# A nanobody against a loop and helix of a tail assembly chaperone

This site on a tail assembly chaperone mixes hydrophobic and charged surface. A loop and a neighbouring helix expose phenylalanine, leucine and valine among glutamates, glutamines and an arginine. A binder, here a nanobody, has to cover the nonpolar side chains without stranding the polar ones away from water or a partner.

Target sequence: MAVQRYGFIFKAPGMQFLTHNGRLESDTFAATLCGVAGVEEAVLVAQELLTRHVQLIELCGAFSEAEVEQVRAAIDDRIPVAAVHYSAETRQRLQQLSD

Starting nanobody: EVQLVESGGGVVQPGGSLRLSCAASGFTFSNYYMHWVRQAPGKGPEWVSSISRDGDWTLYADSVKGRFTISRDNSKNTLYLQMNSLRPEDTALYYCARTKPGSNSAPYDIDGFDYSSQGTLVTVSS

Here is the predicted structure of the unmutated complex.
Amino acid sequence: MAVQRYGFIFKAPGMQFLTHNGRLESDTFAATLCGVAGVEEAVLVAQELLTRHVQLIELCGAFSEAEVEQVRAAIDDRIPVAAVHYSAETRQRLQQLSD
Amino acid sequence: EVQLVESGGGVVQPGGSLRLSCAASGFTFSNYYMHWVRQAPGKGPEWVSSISRDGDWTLYADSVKGRFTISRDNSKNTLYLQMNSLRPEDTALYYCARTKPGSNSAPYDIDGFDYSSQGTLVTVSS
Repeated sequence: MAVQRYGFIFKAPGMQFLTHNGRLESDTFAATLCGVAGVEEAVLVAQELLTRHVQLIELCGAFSEAEVEQVRAAIDDRIPVAAVHYSAETRQRLQQLSD
Repeated sequence: EVQLVESGGGVVQPGGSLRLSCAASGFTFSNYYMHWVRQAPGKGPEWVSSISRDGDWTLYADSVKGRFTISRDNSKNTLYLQMNSLRPEDTALYYCARTKPGSNSAPYDIDGFDYSSQGTLVTVSS
């Protein structure tokens, strides 16, 4: 069965879920885009996504491995939780960003 | 004048249910995220639940998840909290609140809430 209901959680300063959310849909696919400022909010969002029958949650690369595990634990690992992984080269290039 | 008036509290046995209401006036209710906060005797305030402007998204504290349901009716300027499977530790004064204008604080950050209310007392005991 293909994934039809997907959630993506962005962690960034100044975000909070009730303000910063969006939905992207086709006839057979729906993605909920979720902005949070920290892992504590991401945990609450993941639990709400689970009640909406989301099948897969992806976390942006700003989540540490420990934070990813916090999200998994909060939903008892009932659905897959995956995180964006940056290569060492990508992390280095991101560290070189300037204002 | 911003007003939030809670009702629906009372005394109930463990396992029982209550529905709280919060009548809002003095502001454009549909423009605000709304919250329930409770304060048990001798304790500090505890965030319970939050709801988005249109009611599409809700968030709950772990202690109430699966038992409480927040909802709103923007045509009646009213916020609700349906409380099921009540436990003695749910005994508290329950308040509704709105997010402070211009705040991006996390939904559970009660320092980001505006306008204190009188509250409605819920007592869960045998």

All structures and outcomes here come from computational prediction, not from an assay. Numbering runs sequentially along each chain and follows no antibody scheme. Each trial mutates the best design so far, called the template.

## The hydrophobic patch

Trial 1 introduces S52W and W57H. Binder S52 only grazes target L18, while binder W57 lies against target F17, T32, E48, L49 and R52. Swapping in this pair is predicted to leave the nanobody a much weaker binder. No reliable pose emerges. Histidine may cover too little of the patch, or tryptophan may crowd position 52.

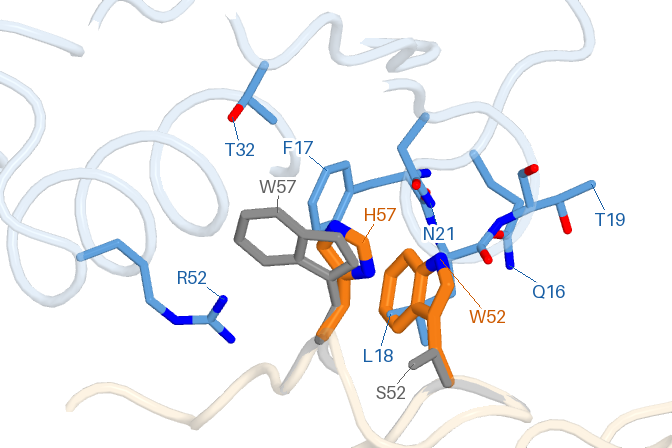
W57H and S52W laid onto the template's pose, with old side chains gray, new ones orange and target residues, including F17, L18 and R52, blue. Here and below, any dashes link polar atoms that lie close in one sampled model; only those that persist from model to model count as bonds in the text.

Trial 2 combines W57L with L59F. Binder W57 reaches from target F17 to R52, and binder L59 rests on target F17, L18 and L44. The variant is predicted to associate far less readily than the template, and its placement is uncertain. Both replacements are hydrophobic, which suggests that shape matters as well as nonpolar character.

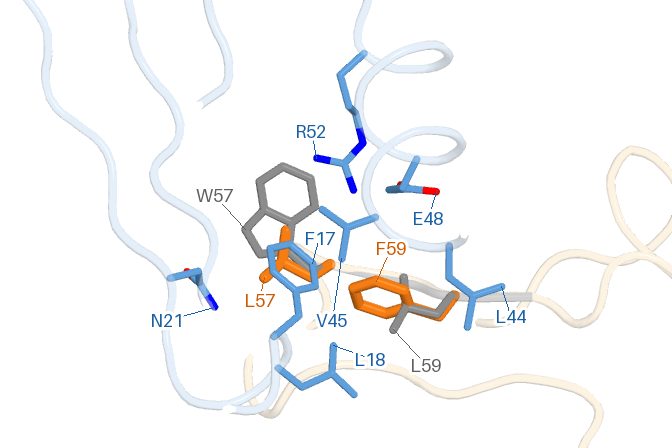
W57L and L59F laid onto the template's pose, near target F17, L18, L44 and E48.

## Where the loop meets the helix

Trial 3 makes I51Y and P107S. Binder I51 has marginal contact with target L18, whereas P107, in the binder's third variable loop (CDR3), sits against target Q16, L18 and E41. For this variant, the prediction is much worse binding, with no dependable pose. Serine may loosen a loop that proline holds in shape, or tyrosine may disturb the nanobody's own packing.

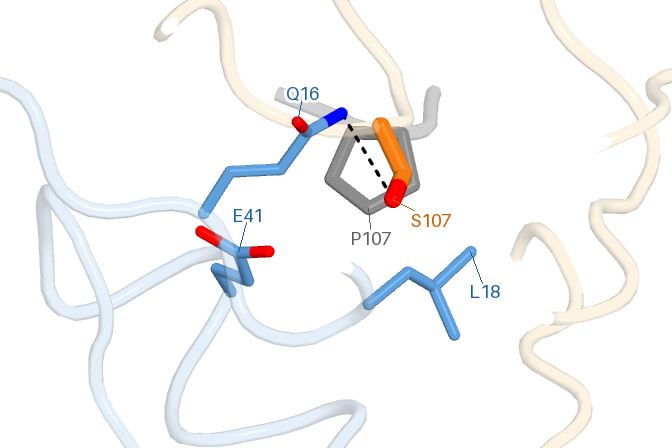
P107S with target Q16, L18 and E41.

Trial 4 pairs P107V with Y108R, replacing that proline and a tyrosine that lies along target E40, E41 and L44. These mutations are expected to leave the nanobody a weaker binder. V107 keeps the proline's partners, but R108 only brushes target E40 and L44, and binder W57 loses target L49. Despite the nearby glutamates, a positive charge may be a poor exchange for a ring, although the valine could also contribute.

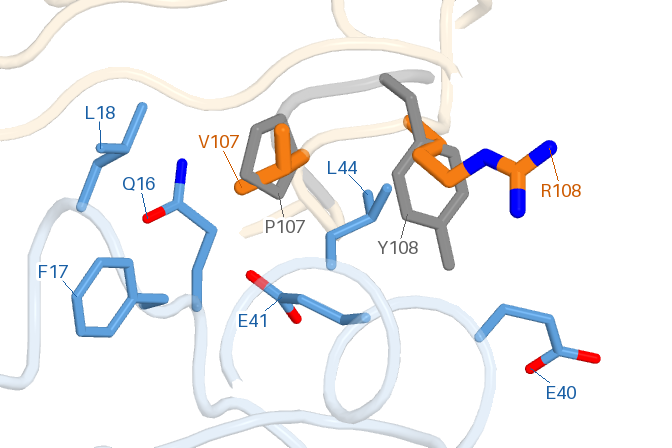
P107V and Y108R with target Q16, L18, E40, E41 and L44.

Trial 5 introduces L59V and A106Y. Binder L59 contacts target F17, L18 and L44, and binder A106 just reaches target Q16 and E41. The variant is computed to associate far less readily than the template and cannot be placed reliably. Valine may be too short for the hydrophobic patch, or tyrosine too bulky for position 106.

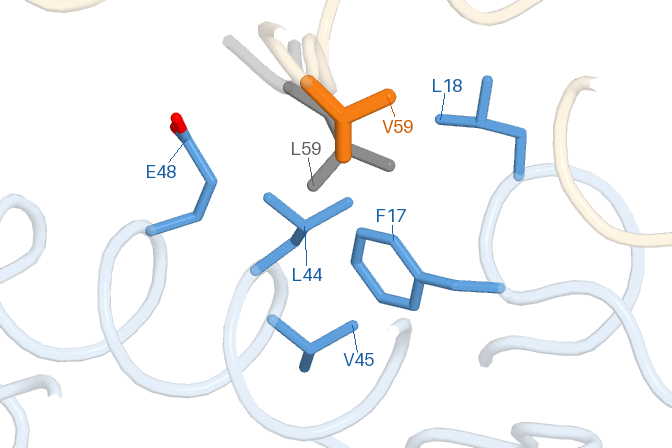
L59V with target F17, L18, L44 and V45.

Trial 6 makes N31D and Y108F. Binder N31 has no lasting target contact, while binder Y108 covers target E40, E41 and L44. Here the prediction is better binding, and the variant becomes the template. F108 keeps the same partners, and D31 also makes no steady contact, so the contacts do not explain the gain. Removing a hydroxyl might make the ring cheaper to bury, but neither mutation is tested alone.

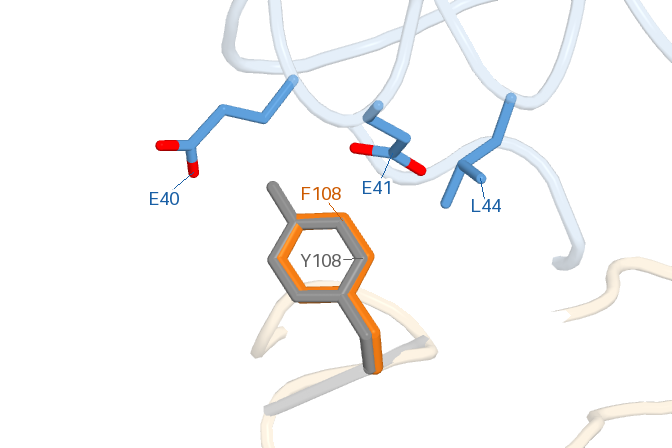
Y108F with target E40, E41 and L44.

## The target loop and its neighbours

Trial 7 combines S52L with L59K. Binder S52 skims target L18, and binder L59 now nestles among target F17, L18, L44 and V45. The exchange is predicted to give a much weaker binder, for which no trustworthy pose is found. Burying lysine among nonpolar residues is probably costly, and leucine may not fit at position 52.

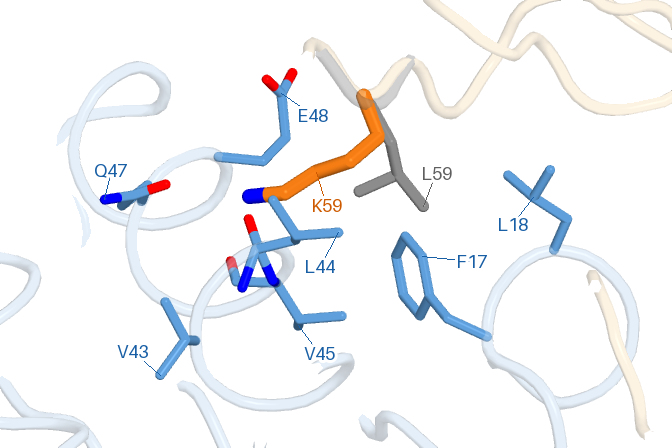
L59K laid onto the template's pose, among target F17, L18, L44 and V45.

Trial 8 introduces Y33N and S105F. Binder Y33 lies against target Q16, L18 and T19 and hydrogen-bonds to T19, while binder S105 grazes target Q16. The variant is predicted to associate more readily than the template and replaces it.

N33 hydrogen-bonds to target Q16 and T19 and still contacts L18, and F105 makes a backbone hydrogen bond with target Q16. Binder S52 and N104 settle against target L18 and G14, respectively, while binder K65 and P107 lose their packing against target Q47 and Q16. The smaller residue at 33 may let the target loop sit closer, though either mutation could supply the gain.

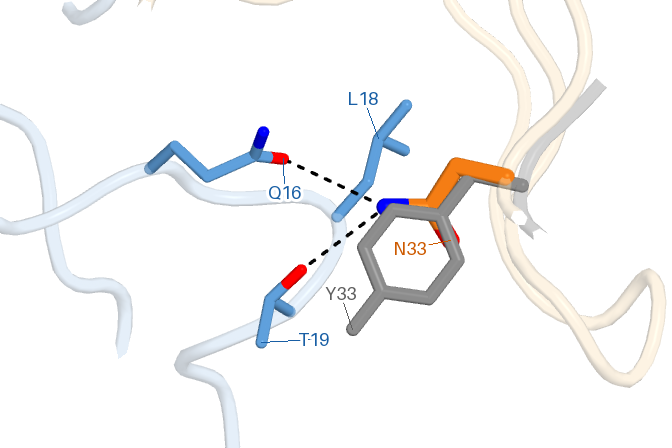
Y33N with target Q16, L18 and T19.

Trial 9 makes W57K and L59Y. Binder W57 covers target F17, T32, E48, L49 and R52, and binder L59 meets target F17, L18 and L44. The modelled result is much worse binding. The nanobody adopts a different pose, with K57 against target E40 and Y59 against target F17 and L18. The shift suggests that the original pair helps fix the binder's orientation.

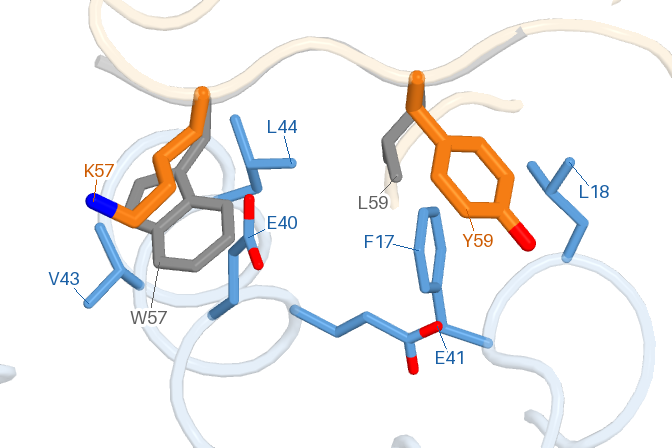
W57K and L59Y, with the template laid onto the new pose, near target F17, L18, E40 and L44.

Trial 10 pairs T58A with F105L. Binder T58 lightly contacts target E48 and R52, and binder F105 has its backbone hydrogen bond with target Q16. Swapping in these residues is predicted to leave the nanobody a stronger binder, and both are carried forward. Each position keeps its contacts. Binder P107 regains target Q16, while binder N33 loses its hydrogen bond to that residue. These small changes offer no clear explanation.

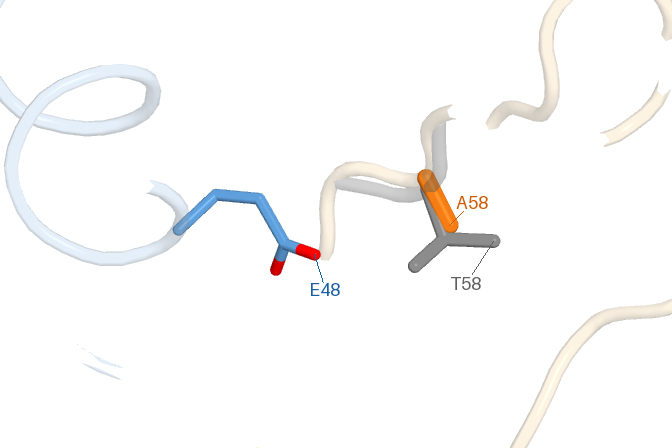
T58A with target E48.

## The acidic rim and the adjoining loop

Trial 11 introduces A58H and A106R. Both alanines are peripheral, A58 near target E48 and R52, and A106 near target Q16 and E41. The variant is expected to associate less readily than the template.

H58 nevertheless hydrogen-bonds to target E48, and R106 forms a salt bridge with target E40 and leans on E41. Binder W57 and S103 gain hydrogen bonds with target N21 and Q16, respectively, while binder P107 loses target Q16. The new polar contacts may not repay the cost of shedding water and ordering longer side chains.

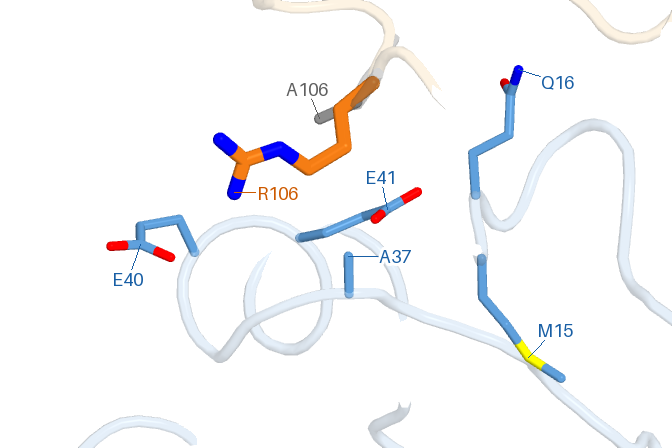
A106R with target Q16, E40 and E41.

Trial 12 makes N33Y and I110V. Binder N33 contacts target L18 and hydrogen-bonds to T19, whereas binder I110 has no consistent target contact. The prediction for this variant is much worse binding. Y33 rests on target L18 and T19 without the hydrogen bond. Binder S52 and N104 lose their packing against target L18 and G14, and binder K65 regains its packing against target Q47. This partly reverses trial 8 and suggests that tyrosine holds the loop away.

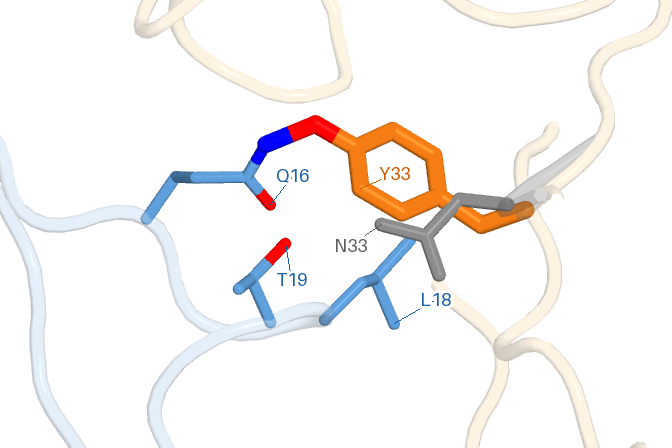
N33Y with target Q16, L18 and T19.

Trial 13 combines A58D with A106H, again replacing the alanines that skim target E48 and R52, and target Q16 and E41. The pair is predicted to leave the nanobody a much weaker binder. H106 meets target A37 and E41 and hydrogen-bonds to the latter, but D58 puts a negative charge beside target E48. Repulsion is a plausible cause, and bulk at 106 may add to it.

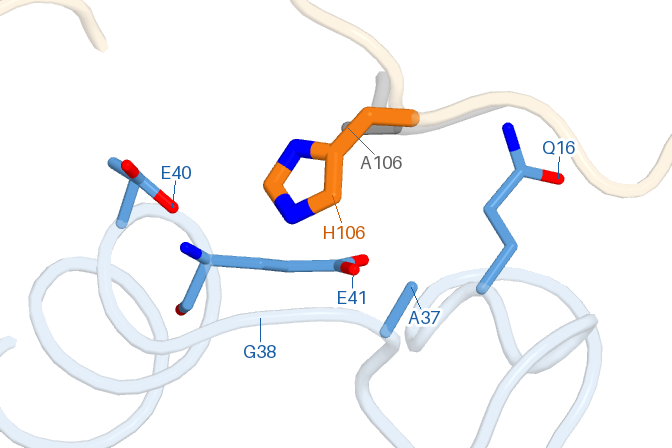
A106H with target A37, E40 and E41.

Trial 14 introduces S52W and A58R. Binder S52 now sits against target L18, and binder A58 remains at the fringe of target E48 and R52. The variant is computed to associate far less readily than the template, and its pose is unresolved. Along with trials 1 and 7, this suggests limited room at 52, although a second mutation is present each time.

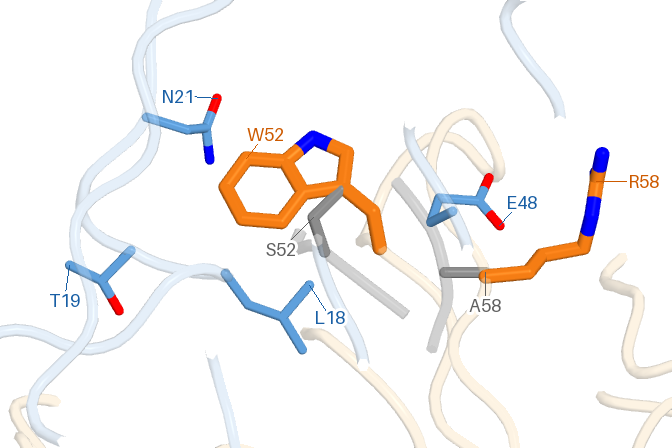
S52W and A58R with target L18, T19, N21 and E48.

Trial 15 restores two starting residues through N33Y and A58T. Binder N33 engages target L18 and T19, and binder A58 brushes target E48 and R52. Predicted binding is much worse. Y33 lies against target L18 and T19, hydrogen-bonding to T19 and the L18 backbone, and T58 hydrogen-bonds to target E48. Binder S52 again loses its packing against target L18, so a close fit may matter more than added hydrogen bonds.

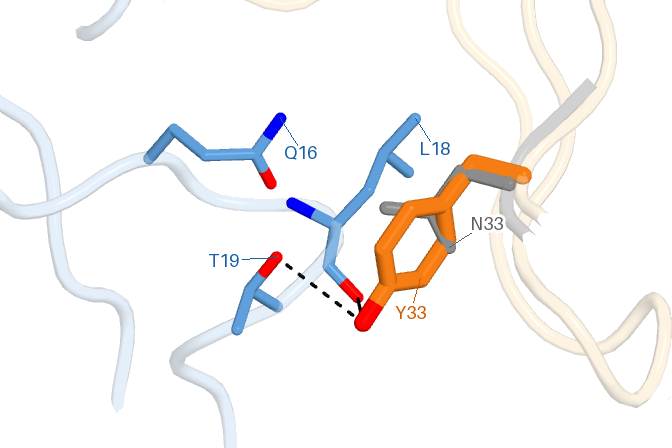
N33Y beside target Q16, L18 and T19.

Trial 16 pairs A58H with F108H. Binder A58 borders target E48 and R52, and binder F108 covers target E40, E41 and L44. Swapping in the histidines is predicted to give a weaker binder. Both positions keep their partners, binder W57 gains a hydrogen bond to target N21, and binder A106 settles against target E41. The contacts do not account for the decline, though a more polar ring may suit target L44 less well.

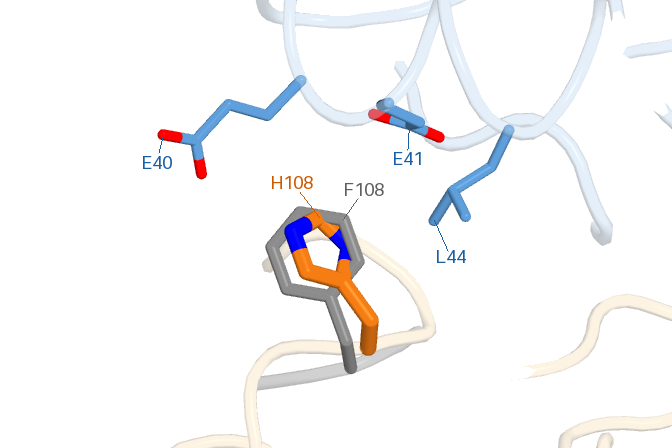
F108H with target E40, E41 and L44.

## The whole interface

The best design comes from trial 10 and is predicted to bind far better than the start. It carries N31D, Y33N, T58A, S105L and Y108F, and its interface is modelled with confidence.

Final nanobody: EVQLVESGGGVVQPGGSLRLSCAASGFTFSDYNMHWVRQAPGKGPEWVSSISRDGDWALYADSVKGRFTISRDNSKNTLYLQMNSLRPEDTALYYCARTKPGSNLAPFDIDGFDYSSQGTLVTVSS

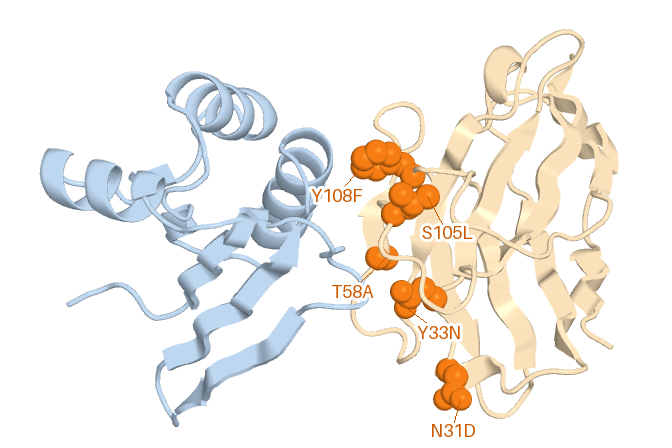
The final complex, with the target pale blue, the binder pale orange and side chains that differ from the start as orange spheres.

The predictions favor a hydrophobic centre of specific shape. Binder W57 spans target F17, T32, E48, L49 and R52, and binder L59 fits among target F17, L18, L44 and V45. Proline at binder position 107 bridges loop and helix, while a nonpolar ring at 108 joins binder W47 over target L44.

Along the target loop, they favor compact binder residues, with N33 hydrogen-bonding to target T19 and S52 against target L18. Binder D56, K65, N104 and L105 add hydrogen bonds with target R52, Q47, G14 and Q16, respectively, mostly involving backbone. Beside the glutamates, alanine is preferred at binder positions 58 and 106.

Because the mutations come in pairs, these preferences are inferences. With that limit, the predictions argue against replacing binder W57, L59 or P107, enlarging 33 or 52, making 108 more polar, or placing an acid near target E48. They favor a close fit to the hydrophobic patch and loop over extra polar contacts with the acidic rim.